Biochemist: What is the target, and where does the binder sit?

Structural biologist: The target is YoeB, a bacterial toxin. The site spans two helices, the loop between them and a strand near the N-terminus, and our 69-residue minibinder faces it with two helices. Every structure and outcome here comes from prediction, and none from laboratory measurement.

Biochemist: The target sequence is: MITILKSSRYQKERDKFAKGDTKRGNALIKTLQKFSKNPAYPSLNLEKLGGTKLWTIRIDKGNRLFFSWIDDNTIILVDIGKHDKYRKY

The starting binder is: MSEKYELIADIMYVLLKKAKSPEERLKVSKIGMERLKDMGGGSKEDVKELFKAYLEHKKKVEKEEEEEQ

The two are predicted to dock like this:
Amino acid sequence: MITILKSSRYQKERDKFAKGDTKRGNALIKTLQKFSKNPAYPSLNLEKLGGTKLWTIRIDKGNRLFFSWIDDNTIILVDIGKHDKYRKY
Amino acid sequence: MSEKYELIADIMYVLLKKAKSPEERLKVSKIGMERLKDMGGGSKEDVKELFKAYLEHKKKVEKEEEEEQ
Repeated sequence: MITILKSSRYQKERDKFAKGDTKRGNALIKTLQKFSKNPAYPSLNLEKLGGTKLWTIRIDKGNRLFFSWIDDNTIILVDIGKHDKYRKY
Repeated sequence: MSEKYELIADIMYVLLKKAKSPEERLKVSKIGMERLKDMGGGSKEDVKELFKAYLEHKKKVEKEEEEEQ
């Protein structure tokens, strides 16, 4: 069972991402639930960003969820954004 | 452990903050129930835990907003 922690940056980006948009809100919840059950679920498109400690999973067509492993069973959610946001890391 | 309910509740709070009509609020409630059902739940206990997580998140956010004023 994976423990999911939330960074301050994630919480701000979550709020901006979902604000006034039920489709985005639903997609983000669904993504997190899939991850909790099986991080390797194919539609998540789990990817480690080379040269960083970050991983991404797909929320929808244009948006990724960025996170890091704190230990074997714990992640911290870091950011939401386009795939090329990895360049800032 | 309330973590799985918090994931739903935090987002429901953001959505409900912009939901001005009963129809919009119902739409958000339906999303919350669908997410509970996909968890393999949707029992009365699951609904109670989601509502508890929602209220805890609301209280926390509103307290933080007061402190920023």

What happens with leucine in place of the binder's Glu6 and phenylalanine in place of Leu15?

Structural biologist: That variant is predicted to diminish binding. In the first helix, position 6 loses its salt bridge to target Lys6, while Phe15 keeps leucine's contacts with target Ala18 and Thr22 and adds Gly25. Binder Lys27 and Ile31 lose Thr22, perhaps displaced by the ring, though either replacement could be responsible.

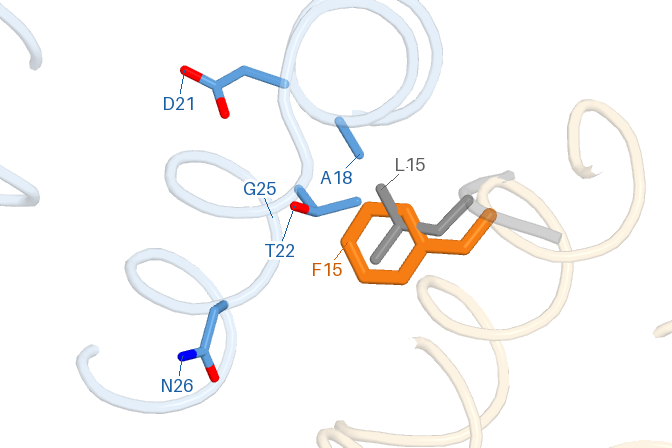
Phenylalanine (orange) in place of Leu15 (gray), with target residues including Ala18, Thr22 and Gly25 in blue. Throughout, dashed lines are the polar contacts of just the one model drawn; the text follows the consensus of the predictions, so the two can differ.

Biochemist: And glycine in place of Ile11?

Structural biologist: It scores far below the starting design, and no reliable complex emerges. Ile11 rests against target Arg14, Gly25, Leu28 and Ile29. Glycine probably leaves that largely nonpolar patch unfilled and may also loosen the first helix.

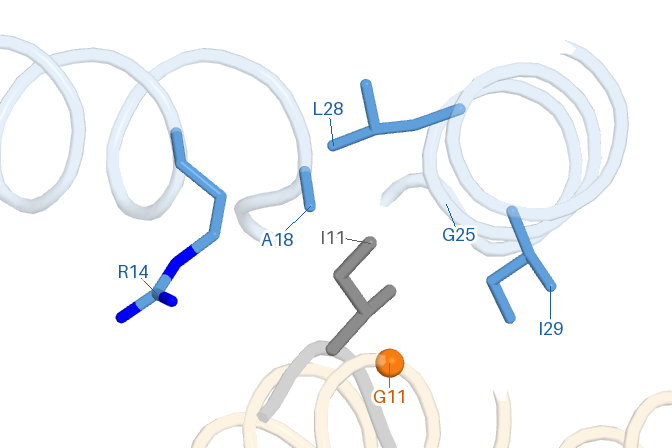
Glycine in place of Ile11, near target Arg14, Gly25, Leu28 and Ile29.

Biochemist: What about tyrosine in place of Lys18?

Structural biologist: This is predicted to boost binding, and it becomes the current lead. Lys18 lies against the target's loop at Lys19 and Gly20, putting two positive charges close together. Tyrosine keeps the Lys19 contact without that repulsion, which plausibly helps, and binder Leu15 also reaches target Gly25.

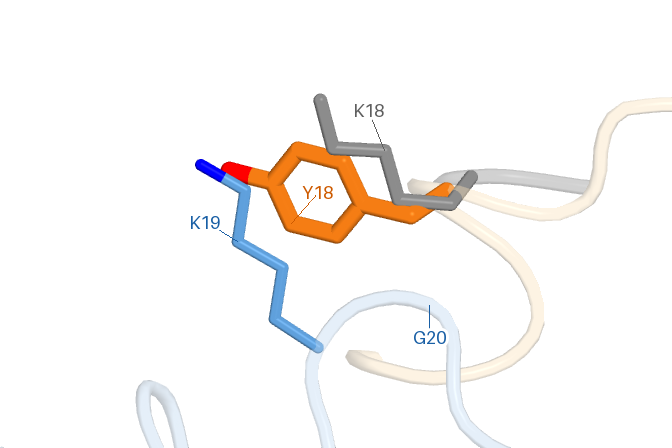
Tyrosine in place of Lys18, beside target Lys19 and Gly20.

Biochemist: Suppose we have arginine in place of Val14 and glutamine in place of Lys27?

Structural biologist: Affinity is expected to fall sharply, and the binder's placement becomes uncertain. Val14 sits against target Asp15 and Ala18, and Lys27, in the second helix, touches Thr22. Arginine may be too bulky despite the nearby acid, but the pair prevents assigning blame.

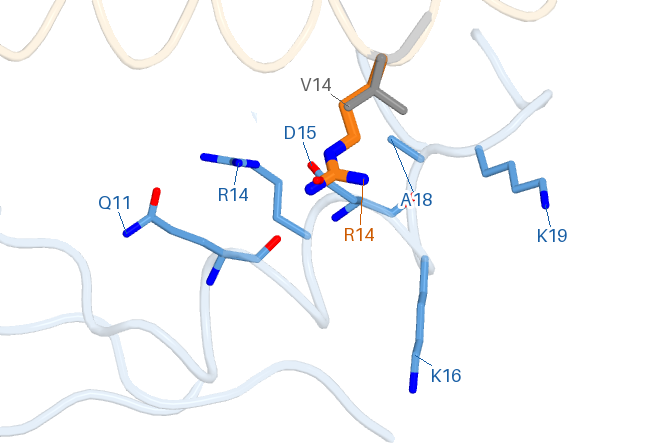
Arginine in place of Val14, overlaid on the earlier pose near target Asp15 and Ala18.

Biochemist: How about methionine in place of Glu3, with valine in place of Ile11?

Structural biologist: Together they are expected to enhance affinity, and both carry forward. Glu3 touches only target Thr3 in the lead, whereas methionine lies along Ile2, Thr3 and Ile4, a stretch suited to its nonpolar chain. Valine retains isoleucine's partners, although binder Leu15 loses target Gly25. The broader strand contact is a plausible explanation, but neither replacement is isolated.

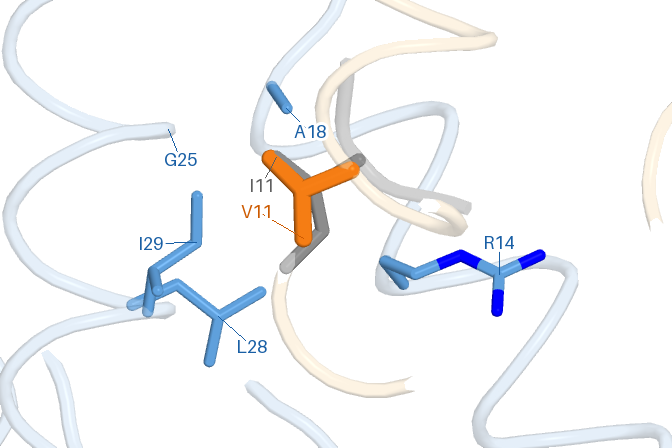
Valine in place of Ile11, near target Arg14, Gly25, Leu28 and Ile29.

Biochemist: What does glutamate in place of Val28 do?

Structural biologist: It is predicted to diminish binding greatly. Val28, in the second helix, only grazes target Thr22; glutamate presses against it and hydrogen-bonds to Asn26. Binder Leu7 and Ile8 gain contacts too, but Leu15 loses target Ala18, Ile31 loses Thr22, and Arg35 loses its bond to Asn26. The new interactions seem to displace more useful ones.

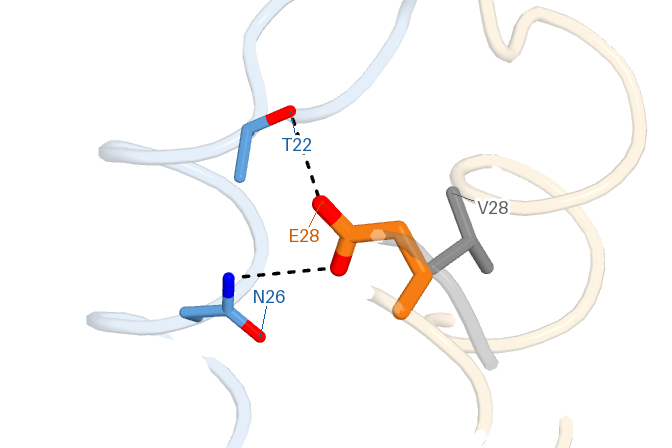
Glutamate in place of Val28, beside target Thr22 and Asn26.

Biochemist: And glutamine in place of Glu6?

Structural biologist: It scores about level with the current lead, which stays. The salt bridge to target Lys6 disappears, as does binder Asp38's backbone hydrogen bond to target Lys37. Neither appears essential.

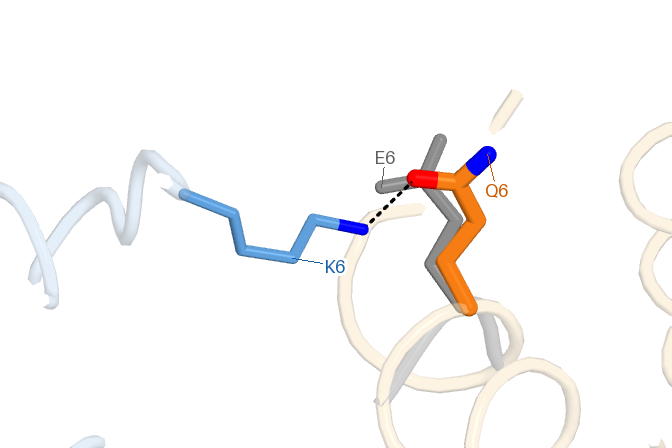
Glutamine in place of Glu6, near target Lys6.

Biochemist: What comes of serine in place of Leu15 and histidine in place of Lys27?

Structural biologist: The variant scores far below the lead, with no dependable binding arrangement. Both original residues touch target Thr22, and Leu15 also covers Ala18. Small, polar serine probably cannot supply that packing, though histidine may contribute to the drop.

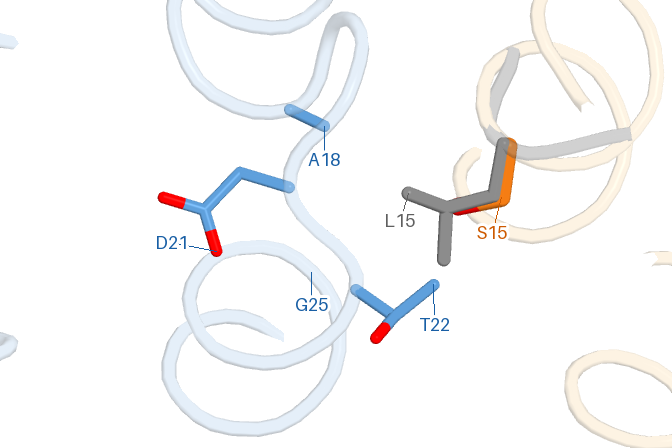
Serine in place of Leu15, near target Ala18 and Thr22.

Biochemist: What about leucine in place of Ile31?

Structural biologist: Predicted binding is essentially unchanged, so Ile31 stays. Leucine, similar in size and equally nonpolar, meets the same target residues, Thr22 and Asn26. Binder Val11 loses touch with target Leu28 at no evident cost.

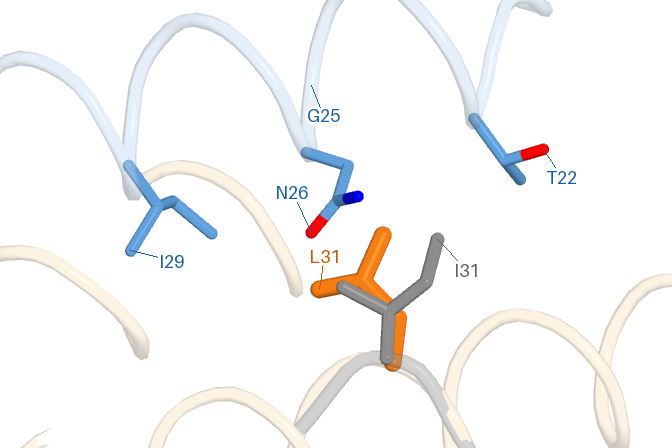
Leucine in place of Ile31, near target Thr22 and Asn26.

Biochemist: And serine in place of Met1?

Structural biologist: That is expected to enhance affinity, and it joins the current lead. Neither residue makes steady contact with the target from the binder's N-terminal loop, so the contacts don't explain the gain.

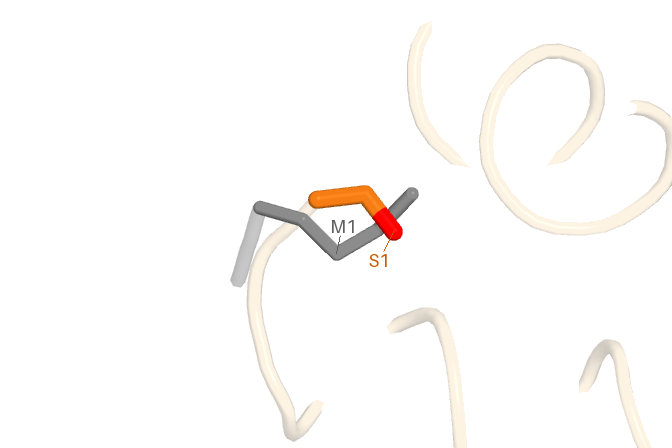
Serine in place of Met1, with no target residue close enough to draw.

Biochemist: How does the binder fare with glutamine in place of Lys27 and asparagine in place of Arg35?

Structural biologist: It scores below the lead. Gln27 adds a hydrogen bond to target Thr22. However, Arg35, in the second helix, hydrogen-bonds to target Asn26 and Gln33 while lying against Ile29 and Lys30, and the shorter asparagine keeps only Ile29. That lost reach may matter, though binder Glu6's salt bridge and Ile31's contact with Thr22 also go.

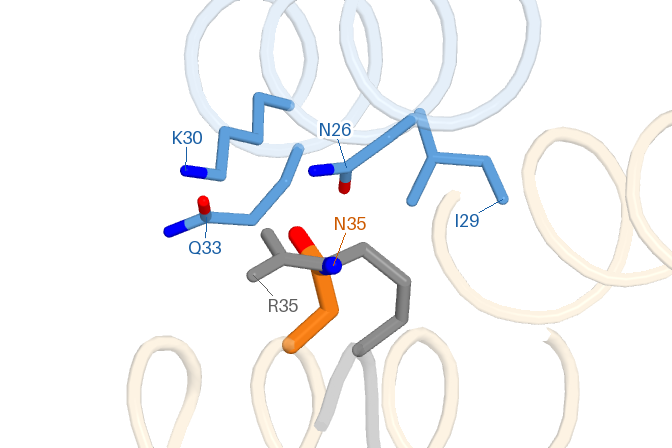
Asparagine in place of Arg35, near target Asn26, Ile29, Lys30 and Gln33.

Biochemist: What if we have glutamine in place of Val11 and tryptophan in place of Arg35?

Structural biologist: A large reduction in affinity is expected, and the prediction settles on no trustworthy pose. Glutamine brings a polar group to the patch around target Leu28 and Ile29, while tryptophan substitutes a rigid ring for arginine's flexible reach to Asn26 and Gln33. Either could be disruptive.

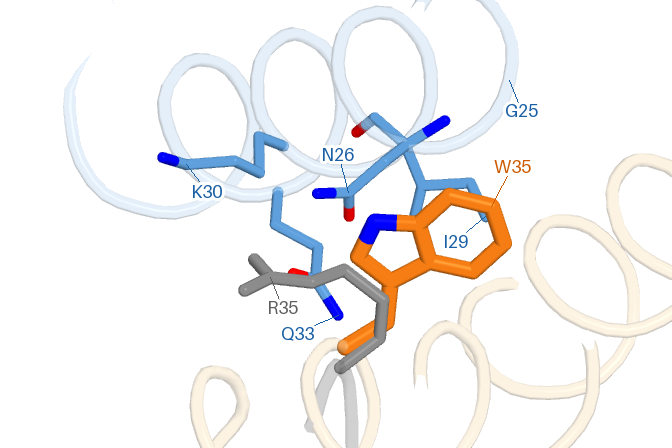
Tryptophan in place of Arg35, overlaid on the earlier pose near target Asn26, Ile29 and Gln33.

Biochemist: And glutamate in place of Met3, with alanine in place of Leu15?

Structural biologist: This pair is predicted to diminish binding substantially. Glu3 keeps target Thr3 but loses Ile4, and alanine holds neither Ala18 nor Thr22. Binder Arg35 also loses a hydrogen bond to target Gln33. Nonpolar packing shrinks in two places, so the cost may be shared.

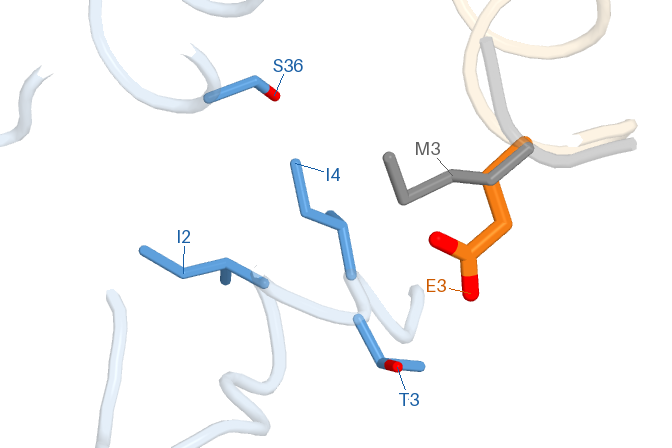
Glutamate in place of Met3, near target Ile2, Thr3 and Ile4.

Biochemist: What about leucine in place of Tyr18?

Structural biologist: It is expected to reduce affinity. Leucine still touches target Lys19, so the contacts offer little explanation. Both residues are uncharged, which suggests tyrosine does more than remove repulsion; its ring may suit the lysine side chain better.

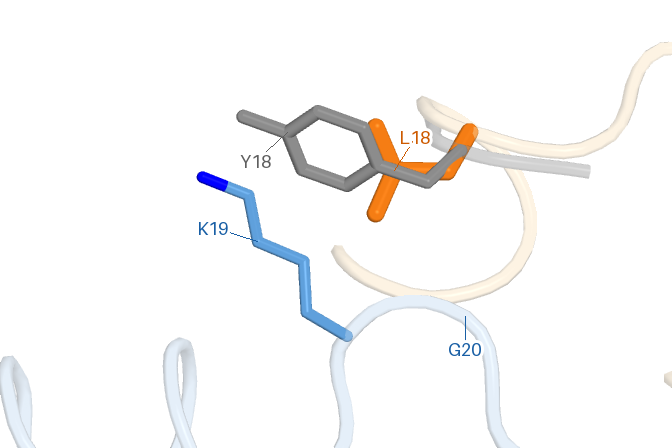
Leucine in place of Tyr18, beside target Lys19 and Gly20.

Biochemist: And tyrosine in place of Ile31?

Structural biologist: That variant scores far below the current lead. Tyrosine keeps target Asn26 but trades Thr22 for Ile29. Binder Lys27 loses Thr22 too, and Arg35 loses a hydrogen bond to Gln33. Since leucine is tolerated, the larger ring probably disturbs how the second helix sits.

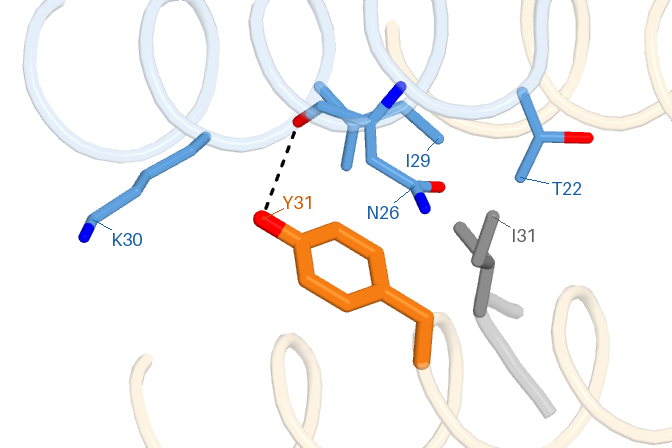
Tyrosine in place of Ile31, near target Thr22, Asn26 and Ile29.

Biochemist: What does lysine in place of Leu15 do?

Structural biologist: It is predicted to diminish binding severely, leaving no convincing complex. Lysine puts a charge where leucine covers target Ala18 and Thr22, and burying it would probably be costly. This single replacement shows that position 15 is sensitive on its own.

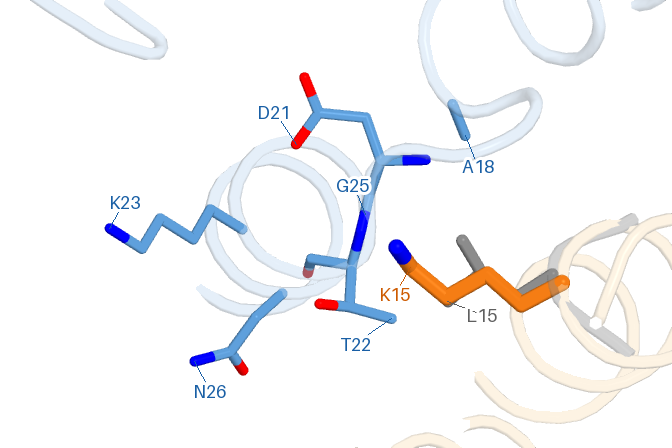
Lysine in place of Leu15, overlaid on the earlier pose near target Ala18 and Thr22.

Biochemist: How about lysine in place of Arg35?

Structural biologist: Expected affinity holds about steady, and the lead keeps arginine. Lysine preserves the hydrogen bond to target Asn26, the backbone bond to Gln33 and the packing against Ile29. It gives up the other Gln33 bond but avoids the close approach to positively charged Lys30, and those effects may cancel.

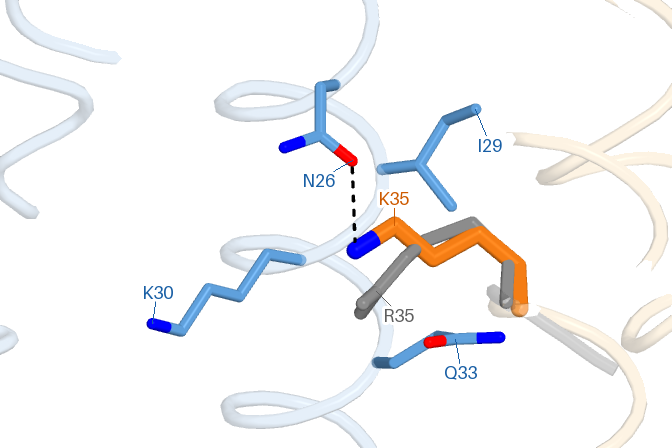
Lysine in place of Arg35, near target Asn26, Ile29, Lys30 and Gln33.

Biochemist: And threonine in place of Glu6, with methionine in place of Arg35?

Structural biologist: The combination scores below the lead. Threonine loses the salt bridge to target Lys6, methionine retains only Ile29, and binder Lys27 and Ile31 both leave Thr22. Because glutamine at position 6 drops that bridge without penalty, I suspect the missing hydrogen bonds at 35, though threonine may have its own cost.

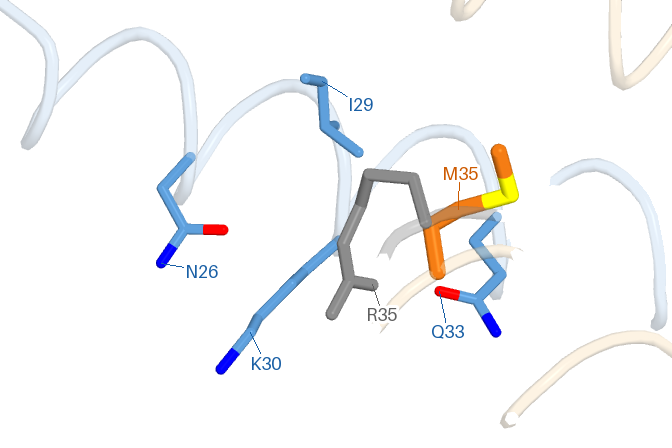
Methionine in place of Arg35, near target Asn26, Ile29 and Gln33.

Biochemist: Which design comes out best overall?

Structural biologist: The one carrying Ser1, Met3, Val11 and Tyr18. It scores far above the start, and its interface is predicted with confidence. Its sequence is: SSMKYELIADVMYVLLKYAKSPEERLKVSKIGMERLKDMGGGSKEDVKELFKAYLEHKKKVEKEEEEEQ

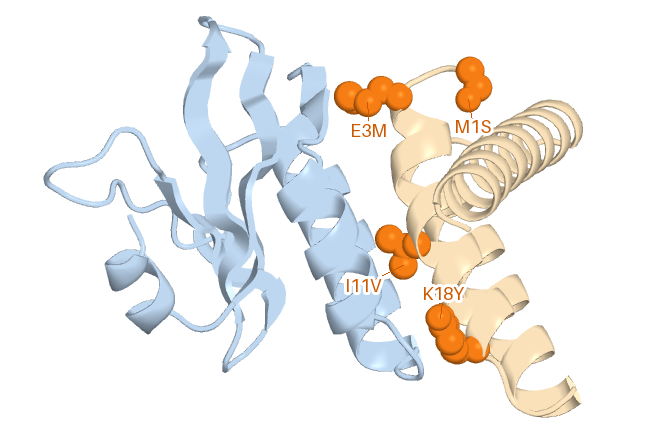
The final complex, with the target pale blue, the binder pale orange and the changed side chains as orange spheres.

Biochemist: So what does this target want from a binder?

Structural biologist: The predictions favor a nonpolar face on the first helix: valine or isoleucine at 11 against target Leu28 and Ile29, leucine at 15 over Ala18 and Thr22, and probably methionine at 3 along the strand. At 18, beside target Lys19, they prefer tyrosine to lysine or leucine. Binder Leu7, Ile8 and Asp10 also make contacts, with Asp10 bridging target Lys6 and Arg14, but their importance is untested.

On the second helix, they favor isoleucine or leucine at 31 and a long hydrogen-bond donor, arginine or lysine, at 35, reaching target Asn26 and Gln33. Binder Glu6's salt bridge looks optional, and Ser1 is favored for unclear reasons. They argue against glycine at 11, lysine at 15, glutamate at 28 and tyrosine at 31. Paired replacements also cast doubt on small residues at 15 and on those at 35 that give up the hydrogen bonds.